Redesigning an antibody against the CutA protein of Streptomyces lividans

The target is CutA, the periplasmic divalent cation tolerance protein of Streptomyces lividans, and the binder is an antibody variable fragment with one heavy and one light chain. The chemical problem is a mixed surface. Acidic side chains sit on the loops and strands, close to exposed aromatic rings and a proline-containing loop, so a binder must satisfy negative charge and cover greasy surface at once. The structures and the effects described here were all computed, by predicting each complex and scoring its interface; none was measured.

Target sequence: MDHEIVIAQTTSDDEEQAKSLARGAVESKLAAGVHIDAPITAFYWWQGKVEAAQEWRISYMTSSDRLPALEAWLHERHPYDVPQWVTLPVTGGSEAYLSWVVDETRPQ

Starting antibody, heavy and light chains: VH: QVQLVESGGGVVQPGRSLRLSCAASGFTFSEYAMHWVRQAPGKGLEWVALIKRDPKYKYYSDSVKGRFTISRDNSKNTLYLQLKSLRPDDTAVYYCVGAESKGYSHMFSHWGQGTLVTVSS VL: DIQMTQSPSSLSASIGDRVTITCRASRHIRNKLNWYQHKPGRAPKLLIYEASKLDAGVPSRFSGSGSGTDFTFTISSLQPEDFATYYCQQGYDIKSAFGGGTKVDIK

Predicted starting complex, target first:
């Protein structure tokens, strides 16, 4: 396997936008699979006060060579000014699954 | 107190270029997404362009895409709009606008007084 | 792109009247809808954000309601300073859009 596998994560406060950001990434071969978690409560500082919001976490299973394209694609469509963008290395997995991730994320 | 002051408007012929500037003060400019909004004579408000606080992320209405370029210099607290290939229907008052960029709400909380661009032969 | 349809385009009203303006989005925008007041020669002013929340210092006679695609803006008792043009604006999509505006004139 010539590419490392990574999980990239963002959030949205709108479920239909989260679904759109998930579906589009798969259609564009930027991710092999995408998970949207059940809604979570996020706490953060904004404008001098702690706010709480309901958000959907979006986790992209992808290959490391596709990360720059996925990040650019996401930011072009994400309505947040500063959307969450974090990456987590996948340190192992079944050979068949990881190979599938690489195969499904080849540039078109 | 919050101020946004636009400059660079004027009368130009079709096909020519202008550069608009917006000087910001009274708030932390680098923490705001910035927009341009215009109003043609006798018409309503029209959103033109957005630049996020990370200035590599820029977005345009279809009416100006490919002709206008938004930019910002956070060290100078200045927003810019480069207008190229101007048409008579670009005639408008152009407003510099600061948007709430924190959280999930995008609202236009800070407005300048506007600068007039007139495109006529 | 999301189109915003605002109605009426104009109305005439007397001081003390209840004024109602509607805004419809071409797609579901949840509560990401804002209202602005614009007077000639002045910058637009934010009145209401997230469909129903008043911006600081905005009089309580202004209110907003709605979610999804249909939104309503109300002035409960029109005052002399309220004669202006009002705009809705969606903040849902990265490319924002305004309604066509509603001019509120003295009758």
């Amino acid at each position: 396997m010539d590419h490392e596998i990574v999980i990239a994560q963002t959030t949205s406060d709108d479920e239909e936008q989260a679904k759109s950001l998930a579906r589009g990434a798969v259609e564009s071969k930027l991710a092999a699979g995408v998970h949207i978690d059940a809604p979570i409560t996020a706490f953060y500082w904004w404008q001098g006060k702690v706010e709480a919001a309901q958000e959907w976490r979006i986790s992209y299973m992808t290959s490391s060579d596709r990360l720059p394209a996925l990040e650019a694609w996401l930011h072009e469509r994400h309505p947040y000014d500063v959307p969450q963008w974090v990456t987590l290395p996948v340190t192992g997995g079944s050979e068949a699954y990881l190979s599938w991730v690489v195969d499904e994320t080849r540039p078109q | 107190q919050v101020q946004l002051v636009e400059s660079g408007g004027g009368v130009v012929q079709p096909g020519r270029s202008l550069r608009l500037s917006c000087a910001a003060s009274g708030f932390t400019f680098s923490e705001y997404a910035m927009h341009w909004v215009r109003q043609a004579p006798g018409k309503g408000l029209e959103w033109v362009a957005l630049i996020k606080r990370d200035p590599k992320y820029k977005y345009y209405s279809d009416s100006v895409k490919g002709r206008f370029t938004i930019s910002r210099d956070n060290s100078k607290n200045t927003l810019y709009l480069q207008l190229k290939s101007l048409r008579p229907d670009d005639t408008a008052v152009y407003y510099c606008v600061g948007a709430e960029s924190k959280g999930y709400s995008h609202m236009f909380s800070h407005w300048g007084q506007g600068t007039l661009v007139t495109v006529s032969s | 792109d999301i189109q915003m349809t605002q109605s009426p385009s104009s109305l005439s009203a007397s001081i003390g009247d209840r004024v109602t303006i509607t805004c419809r989005a071409s797609r579901h925008i949840r509560n990401k809808l804002n209202w602005y007041q614009h007077k000639p020669g002045r910058a637009p002013k934010l009145l209401i954000y997230e469909a129903s929340k008043l911006d600081a210092g905005v009089p309580s006679r202004f209110s907003g309601s709605g979610s999804g695609t249909d939104f309503t803006f109300t002035i409960s008792s029109l005052q002399p300073e309220d004669f202006a043009t009002y705009y809705c604006q969606q903040g849902y999509d990265i490319k924002s859009a305004f309604g066509g505006g509603t001019k509120v004139d003295i009758k």

Antibody residues are numbered sequentially along each chain. In the starting model, heavy-chain Arg53 formed a salt bridge with the target's Asp81, and heavy-chain Lys52 hydrogen-bonded through its side chain to the backbone of the target's His78 and Tyr80. Heavy-chain Tyr57 and Tyr59 covered His75 and Glu76 of the target. On the other side, light-chain Arg30 and Lys32 paired with the target's Asp13, Tyr92 met Asp14 and Ile94 lay against Pro79. This antibody was the first incumbent.

Mutating light-chain Tyr92 to Asn, in CDR-L3, was predicted to make the antibody bind the target worse. Tyr92 had hydrogen-bonded to the target's Asp14 and rested against it. The model could not place Asn92 with confidence. Asn is polar but much smaller, and probably covered Asp14 less well. The incumbent stayed.

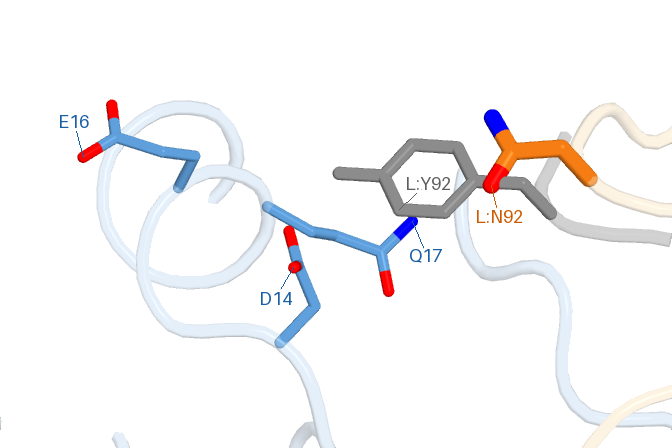
Light-chain Tyr92 to Asn, with the target's Asp14, Glu16 and Gln17; the old side chain is gray, the new one orange and the target blue. Here and below, any dashes link polar atoms that lie close in one sampled model; the discussion ignores those that don't recur across predictions.

When heavy-chain Arg53 to Tyr was introduced in CDR-H2, what we saw was much looser predicted binding. Arg53 had bridged to the target's Asp81, hydrogen-bonded to it through its own backbone and packed against Val82. Tyr53 had no reliable position in the model. The likeliest reason is charge: Tyr cannot replace a positive group facing an aspartate. The incumbent was kept.

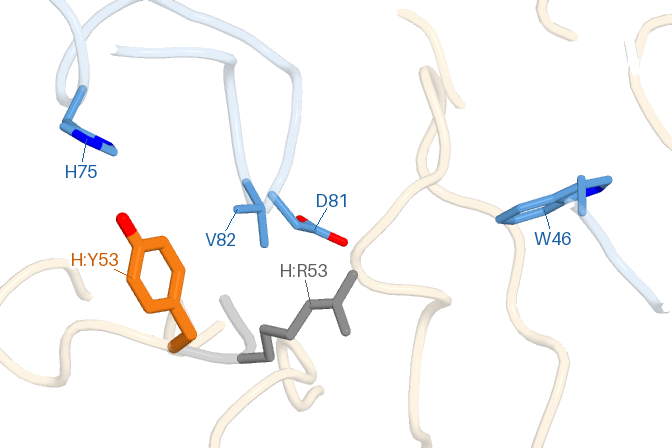
Heavy-chain Arg53 to Tyr, with the target's Trp46, His75, Asp81 and Val82.

The next mutant carried heavy-chain His106 to Tyr, in CDR-H3; its predicted affinity was about matched to the incumbent's. His106 had only grazed the target's Pro79. Tyr106 hydrogen-bonded through its side chain to the backbone of Pro79 and Asp81, and lay against Asp81. The contacts do not explain why these additions brought no predicted gain. The incumbent did not change.

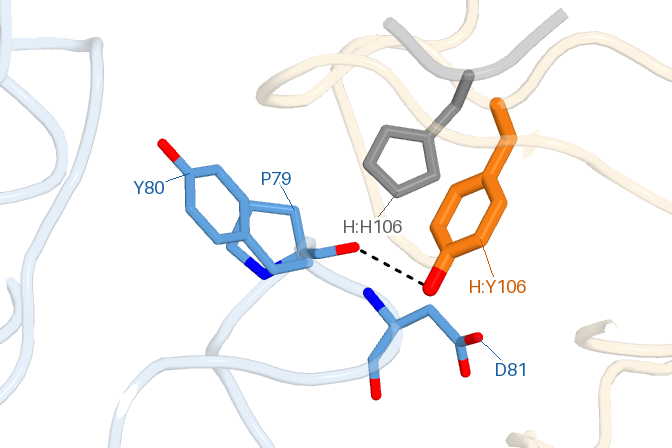
Heavy-chain His106 to Tyr, with the target's Pro79, Tyr80 and Asp81.

Heavy-chain Gly103 to Phe, also in CDR-H3, compared with the incumbent: predicted better. Gly103 had made only slight contact with the target's Tyr80, whereas Phe103 packed against both Tyr44 and Tyr80. A large aromatic side chain probably suits this aromatic patch, where glycine had nothing to offer. This mutant became the incumbent, so Phe103 was carried forward.

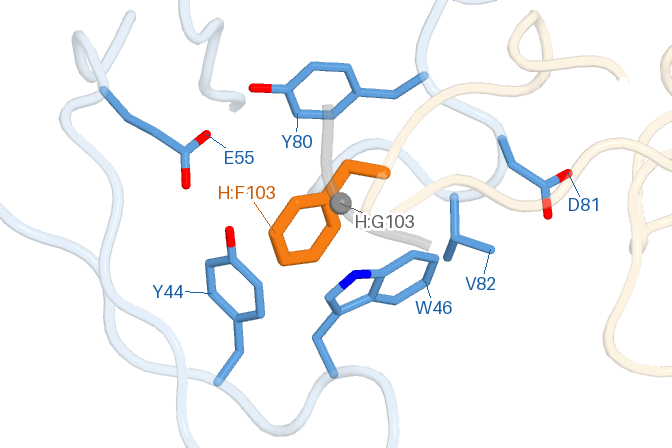
Heavy-chain Gly103 to Phe, with the target's Tyr44, Trp46, Glu55, Tyr80, Asp81 and Val82.

Mutating the neighboring heavy-chain Tyr104 to Arg was predicted to make the antibody bind the target about as well as before. Tyr104 had packed against the target's Tyr80; Arg104 only skimmed Tyr80 and Tyr44. That contact seems to have been dispensable in this context, perhaps because Phe103 already covered Tyr80. The incumbent kept Tyr104.

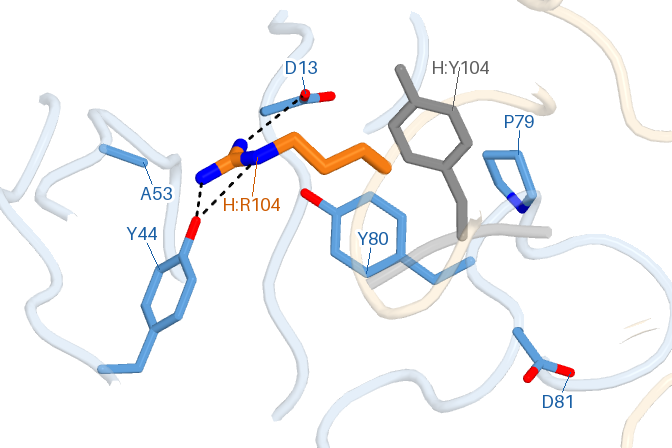
Heavy-chain Tyr104 to Arg, with the target's Asp13, Tyr44, Ala53, Pro79, Tyr80 and Asp81.

With heavy-chain Tyr104 to Phe, what we saw was steady predicted binding. Phe104 left the target's Tyr80 and packed against Asp13 instead, while a hydrogen bond between heavy-chain Glu100 and the target's Gln47 disappeared. As with Arg104, the shift in contacts carried no clear predicted cost, which suggests a tolerant position at this stage. The incumbent again kept Tyr104.

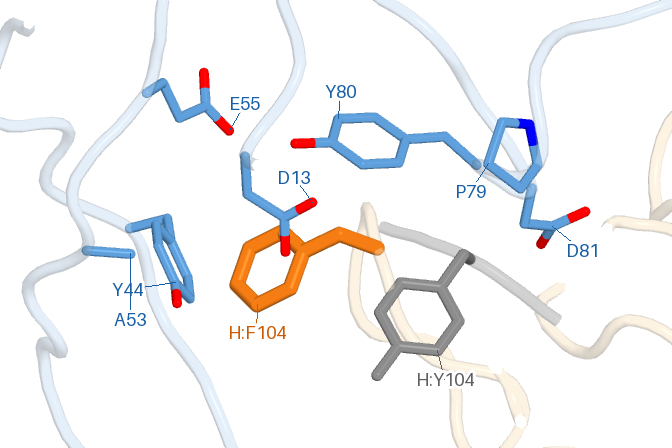
Heavy-chain Tyr104 to Phe, with the target's Asp13, Tyr44, Ala53, Glu55, Pro79, Tyr80 and Asp81.

Next came a double mutant, heavy-chain Tyr57 to Ser with light-chain Tyr92 to Met; its predicted affinity decreased sharply relative to the incumbent. Tyr57, in CDR-H2, had packed against the target's His75, and Tyr92 had held Asp14. Neither replacement could be placed confidently. Both mutations removed an aromatic ring and a hydroxyl group, a plausible cause, but the pair cannot show which mattered more. The incumbent was unchanged.

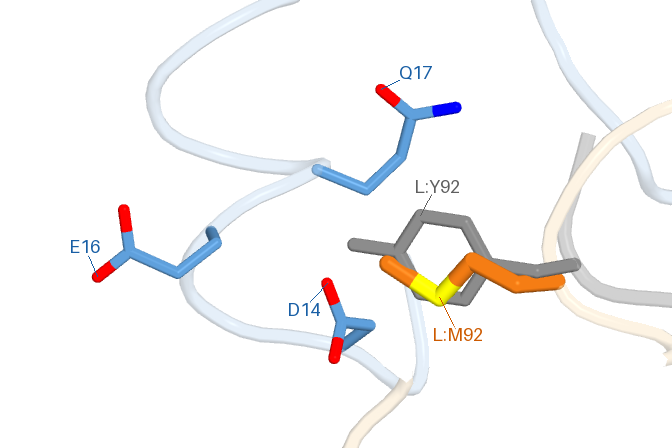
Light-chain Tyr92 to Met, from the double mutant with heavy-chain Tyr57 to Ser, with the target's Asp14, Glu16 and Gln17.

Heavy-chain Ser101 to Gly, in CDR-H3, compared with the incumbent: predicted better. Ser101 had no steady contact with the target, and Gly101 merely brushed Trp46. The larger changes were nearby: Phe103 now also packed against the target's Asp13 and Ala53, and Tyr104 hydrogen-bonded to Asp13. Heavy-chain Ala33 lost its packing on Asp81, and Glu100 its hydrogen bond to Gln47. Glycine's small size may have let the loop settle closer. Gly101 joined Phe103 in the new incumbent.

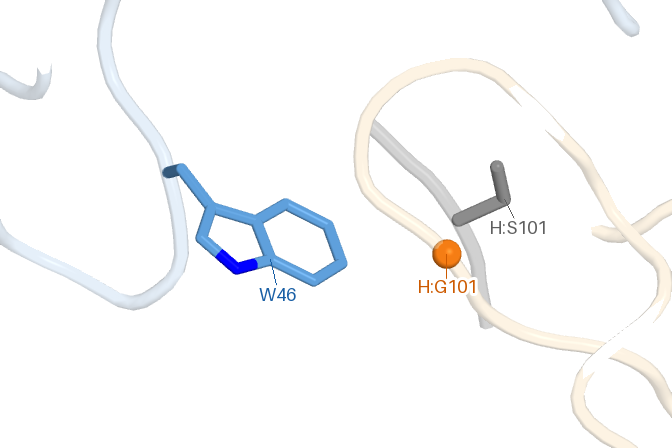
Heavy-chain Ser101 to Gly, with the target's Trp46.

Mutating heavy-chain Ala33 to Met, in CDR-H1, was predicted to make the antibody bind the target much worse. Ala33 had just touched the target's Asp81, and Met33 packed against it. Heavy-chain Lys52 and Tyr59 also gained side-chain hydrogen bonds to the backbone of His75 and Glu76, respectively. But Phe103 lost a backbone-to-backbone hydrogen bond with Asp81, and heavy-chain Ser105 lost its packing there. The bulkier Met probably displaced better contacts around Asp81. The incumbent held.

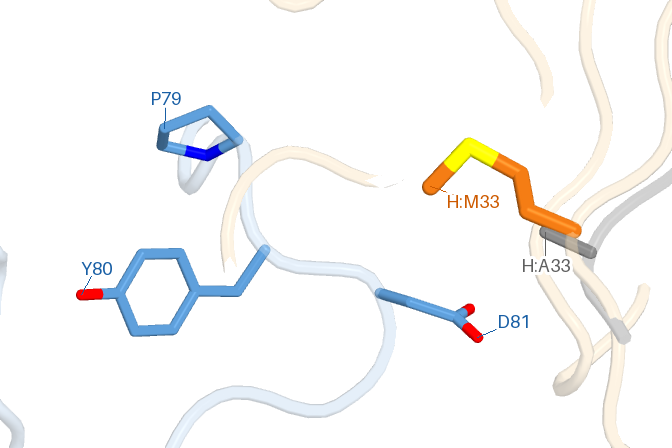
Heavy-chain Ala33 to Met, with the target's Pro79, Tyr80 and Asp81.

When heavy-chain Tyr57 to Gln and Phe103 to Val were introduced together, what we saw was much looser predicted binding. Gln57 still packed against the target's His75 and hydrogen-bonded to it. Val103 kept Asp13 and Tyr80 but lost Tyr44, Ala53, Glu55 and the backbone hydrogen bond to Asp81. Tyr104 let go of Asp13, and heavy-chain Lys102 lost a salt bridge with the target's Glu51; a new hydrogen bond from Ser105 to the backbone of Pro79 did not compensate. Val's smaller, nonaromatic side chain may explain much of this, though the two mutations were not separated. The incumbent stayed.

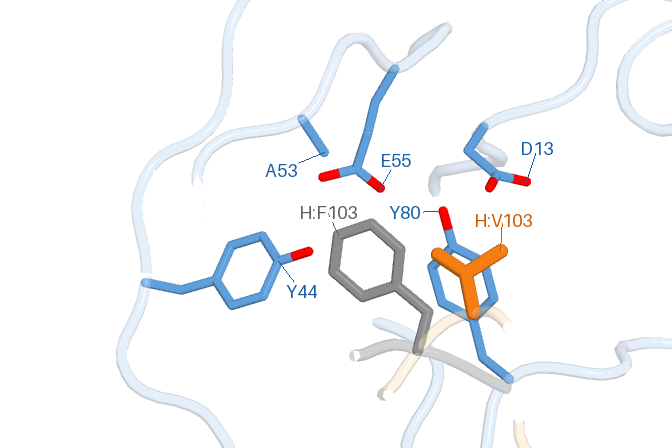
Heavy-chain Phe103 to Val, from the double mutant with Tyr57 to Gln, with the target's Asp13, Tyr44, Ala53, Glu55 and Tyr80.

The mutant with heavy-chain Ser105 to Lys followed; its predicted affinity decreased relative to the incumbent. Ser105 had packed against the target's Asp81, yet Lys105 found no steady partner. Lys102 lost Trp46 and its salt bridge with Glu51, and Phe103 lost Asp13. New contacts from Ala33 to Asp81, from Met107 to Trp46 and between the backbones of Lys102 and Val82 did not make up for this. The long, charged side chain probably fitted poorly, despite the acidic surroundings. The incumbent retained Ser105.

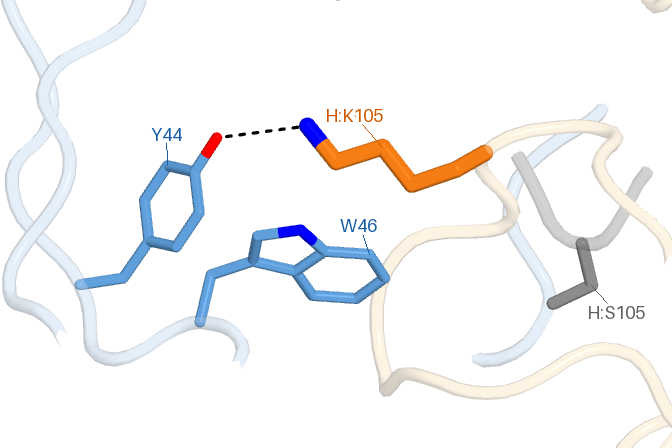
Heavy-chain Ser105 to Lys, with the old antibody laid onto the new pose and the target's Tyr44 and Trp46 drawn.

Heavy-chain Gly101 to Trp compared with the incumbent: predicted worse. Gly101 had only grazed the target's Trp46; Trp101 packed against Asp81, and heavy-chain Glu100 moved onto Trp46. In exchange, Phe103 lost Asp13 and Ser105 lost Asp81. The likely problem is size, with the large ring displacing its neighbors. Gly101 remained in the incumbent.

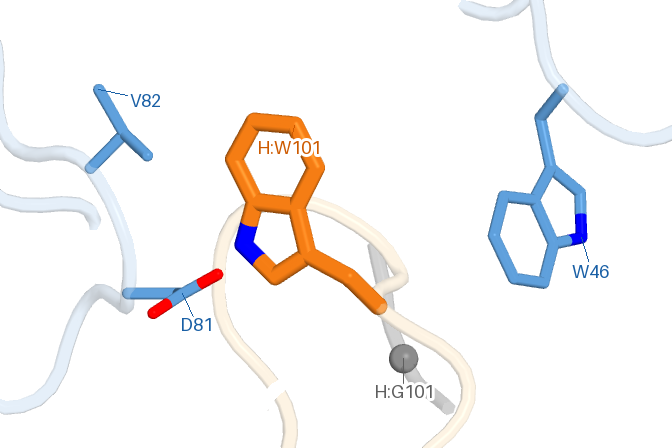
Heavy-chain Gly101 to Trp, with the target's Trp46, Asp81 and Val82.

Mutating heavy-chain Lys102 to Pro and Ser105 to Pro together was predicted to make the antibody bind the target better. Pro102 still packed against the target's Tyr44 and Trp46, although the salt bridge from Lys102 to Glu51 was gone. Pro105 kept the packing on Asp81, while Phe103 lost Asp13. Nonpolar proline probably suits the aromatic surface beneath position 102, but the gain belongs to the pair and cannot be divided. Both prolines entered the incumbent, alongside Gly101 and Phe103.

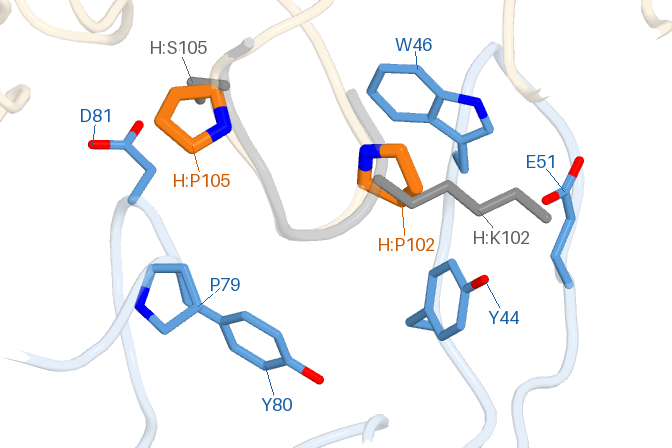
Heavy-chain Lys102 to Pro and Ser105 to Pro, with the target's Tyr44, Trp46, Glu51, Pro79, Tyr80 and Asp81.

With light-chain Ile94 to Tyr, in CDR-L3, what we saw was much looser predicted binding. Ile94 had packed against the target's Pro79, whereas Tyr94 only brushed Glu76. The compact, nonpolar Ile probably suits the proline better than a larger ring bearing a hydroxyl. The incumbent kept Ile94.

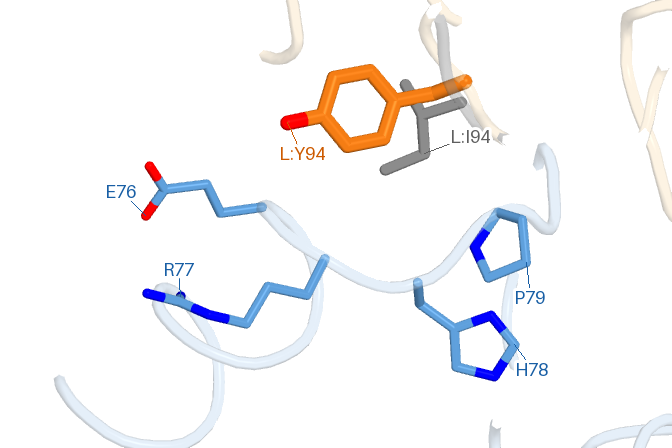
Light-chain Ile94 to Tyr, with the target's Glu76, Arg77, His78 and Pro79.

The mutant with light-chain Tyr92 to Arg came next; its predicted affinity was about matched to the incumbent's. Arg92 replaced the hydrogen bond and packing on the target's Asp14 with a salt bridge. It also packed against Gln17 and hydrogen-bonded to it through its own backbone. Positive charge opposite an aspartate probably made up for the lost aromatic contact. Tyr92 stayed in the incumbent.

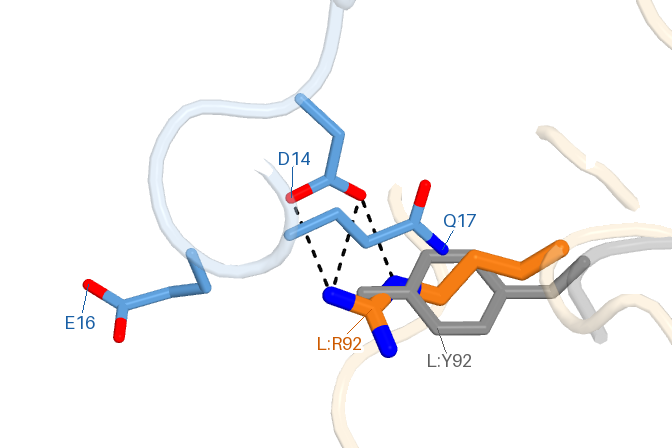
Light-chain Tyr92 to Arg, with the target's Asp14, Glu16 and Gln17.

Heavy-chain Gly101 to Thr compared with the incumbent: predicted worse. Thr101 grazed the target's Trp46 much as Gly101 had, and Glu100 gained packing on that same residue. These contacts do not account for the decline, though Thr's extra bulk may have disturbed the loop. Gly101 was retained.

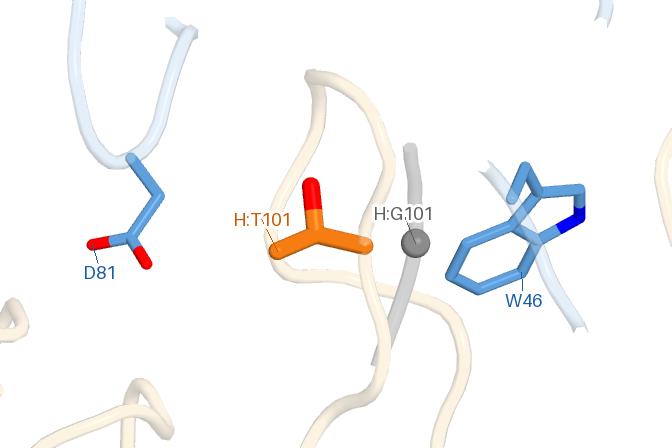
Heavy-chain Gly101 to Thr, with the target's Trp46 and Asp81.

The overall best design was therefore the incumbent with heavy-chain Gly101, Pro102, Phe103 and Pro105. It was predicted to bind far better than the starting antibody, and its modelled interface carried moderate confidence.

Final antibody, heavy and light chains: VH: QVQLVESGGGVVQPGRSLRLSCAASGFTFSEYAMHWVRQAPGKGLEWVALIKRDPKYKYYSDSVKGRFTISRDNSKNTLYLQLKSLRPDDTAVYYCVGAEGPFYPHMFSHWGQGTLVTVSS VL: DIQMTQSPSSLSASIGDRVTITCRASRHIRNKLNWYQHKPGRAPKLLIYEASKLDAGVPSRFSGSGSGTDFTFTISSLQPEDFATYYCQQGYDIKSAFGGGTKVDIK

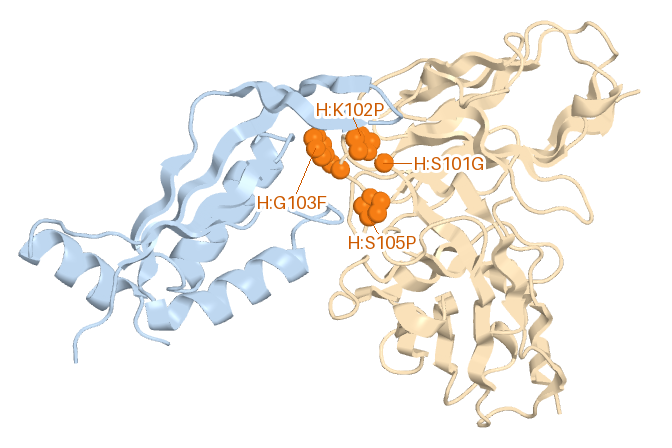
The whole final complex, with the target in pale blue, the antibody in pale orange and the side chains that differ from the start as orange spheres.

For this target, the predictions favor an antibody that answers the acidic loops with well-placed charge and covers the aromatic patch with a close-fitting CDR-H3. At heavy-chain 103 they favor Phe, which reaches the target's Tyr44 and Tyr80; Gly was weaker, and Val fared badly, though only alongside a change at 57. At 101 they favor Gly over Ser, Thr and Trp, so added bulk is best avoided there. Pro at 102 and 105 was favored as a pair, with neither residue's share known, and Lys at 105 was unfavorable.

Around the target's Asp81, the predictions favor Arg at heavy-chain 53 over Tyr, and small Ala at 33 over Met. Tyr57 against His75 looks worth keeping, but both of its replacements were tested alongside another mutation. Heavy-chain 106 accepted His or Tyr. Position 104 accepted Tyr, Arg or Phe, but only before Gly101 was in place and Tyr104 bonded to Asp13, so that tolerance may no longer hold.

On the light chain, position 92 needs a side chain that can engage the target's Asp14: Tyr and Arg were about equal, Asn was worse, and Met did poorly in a double mutant. Position 94 favors compact, nonpolar Ile against Pro79 over Tyr. Heavy-chain Lys52 and Tyr59 and light-chain Arg30 and Lys32 were never varied; their modelled hydrogen bonds and salt bridges are reason to keep them, but their importance remains untested.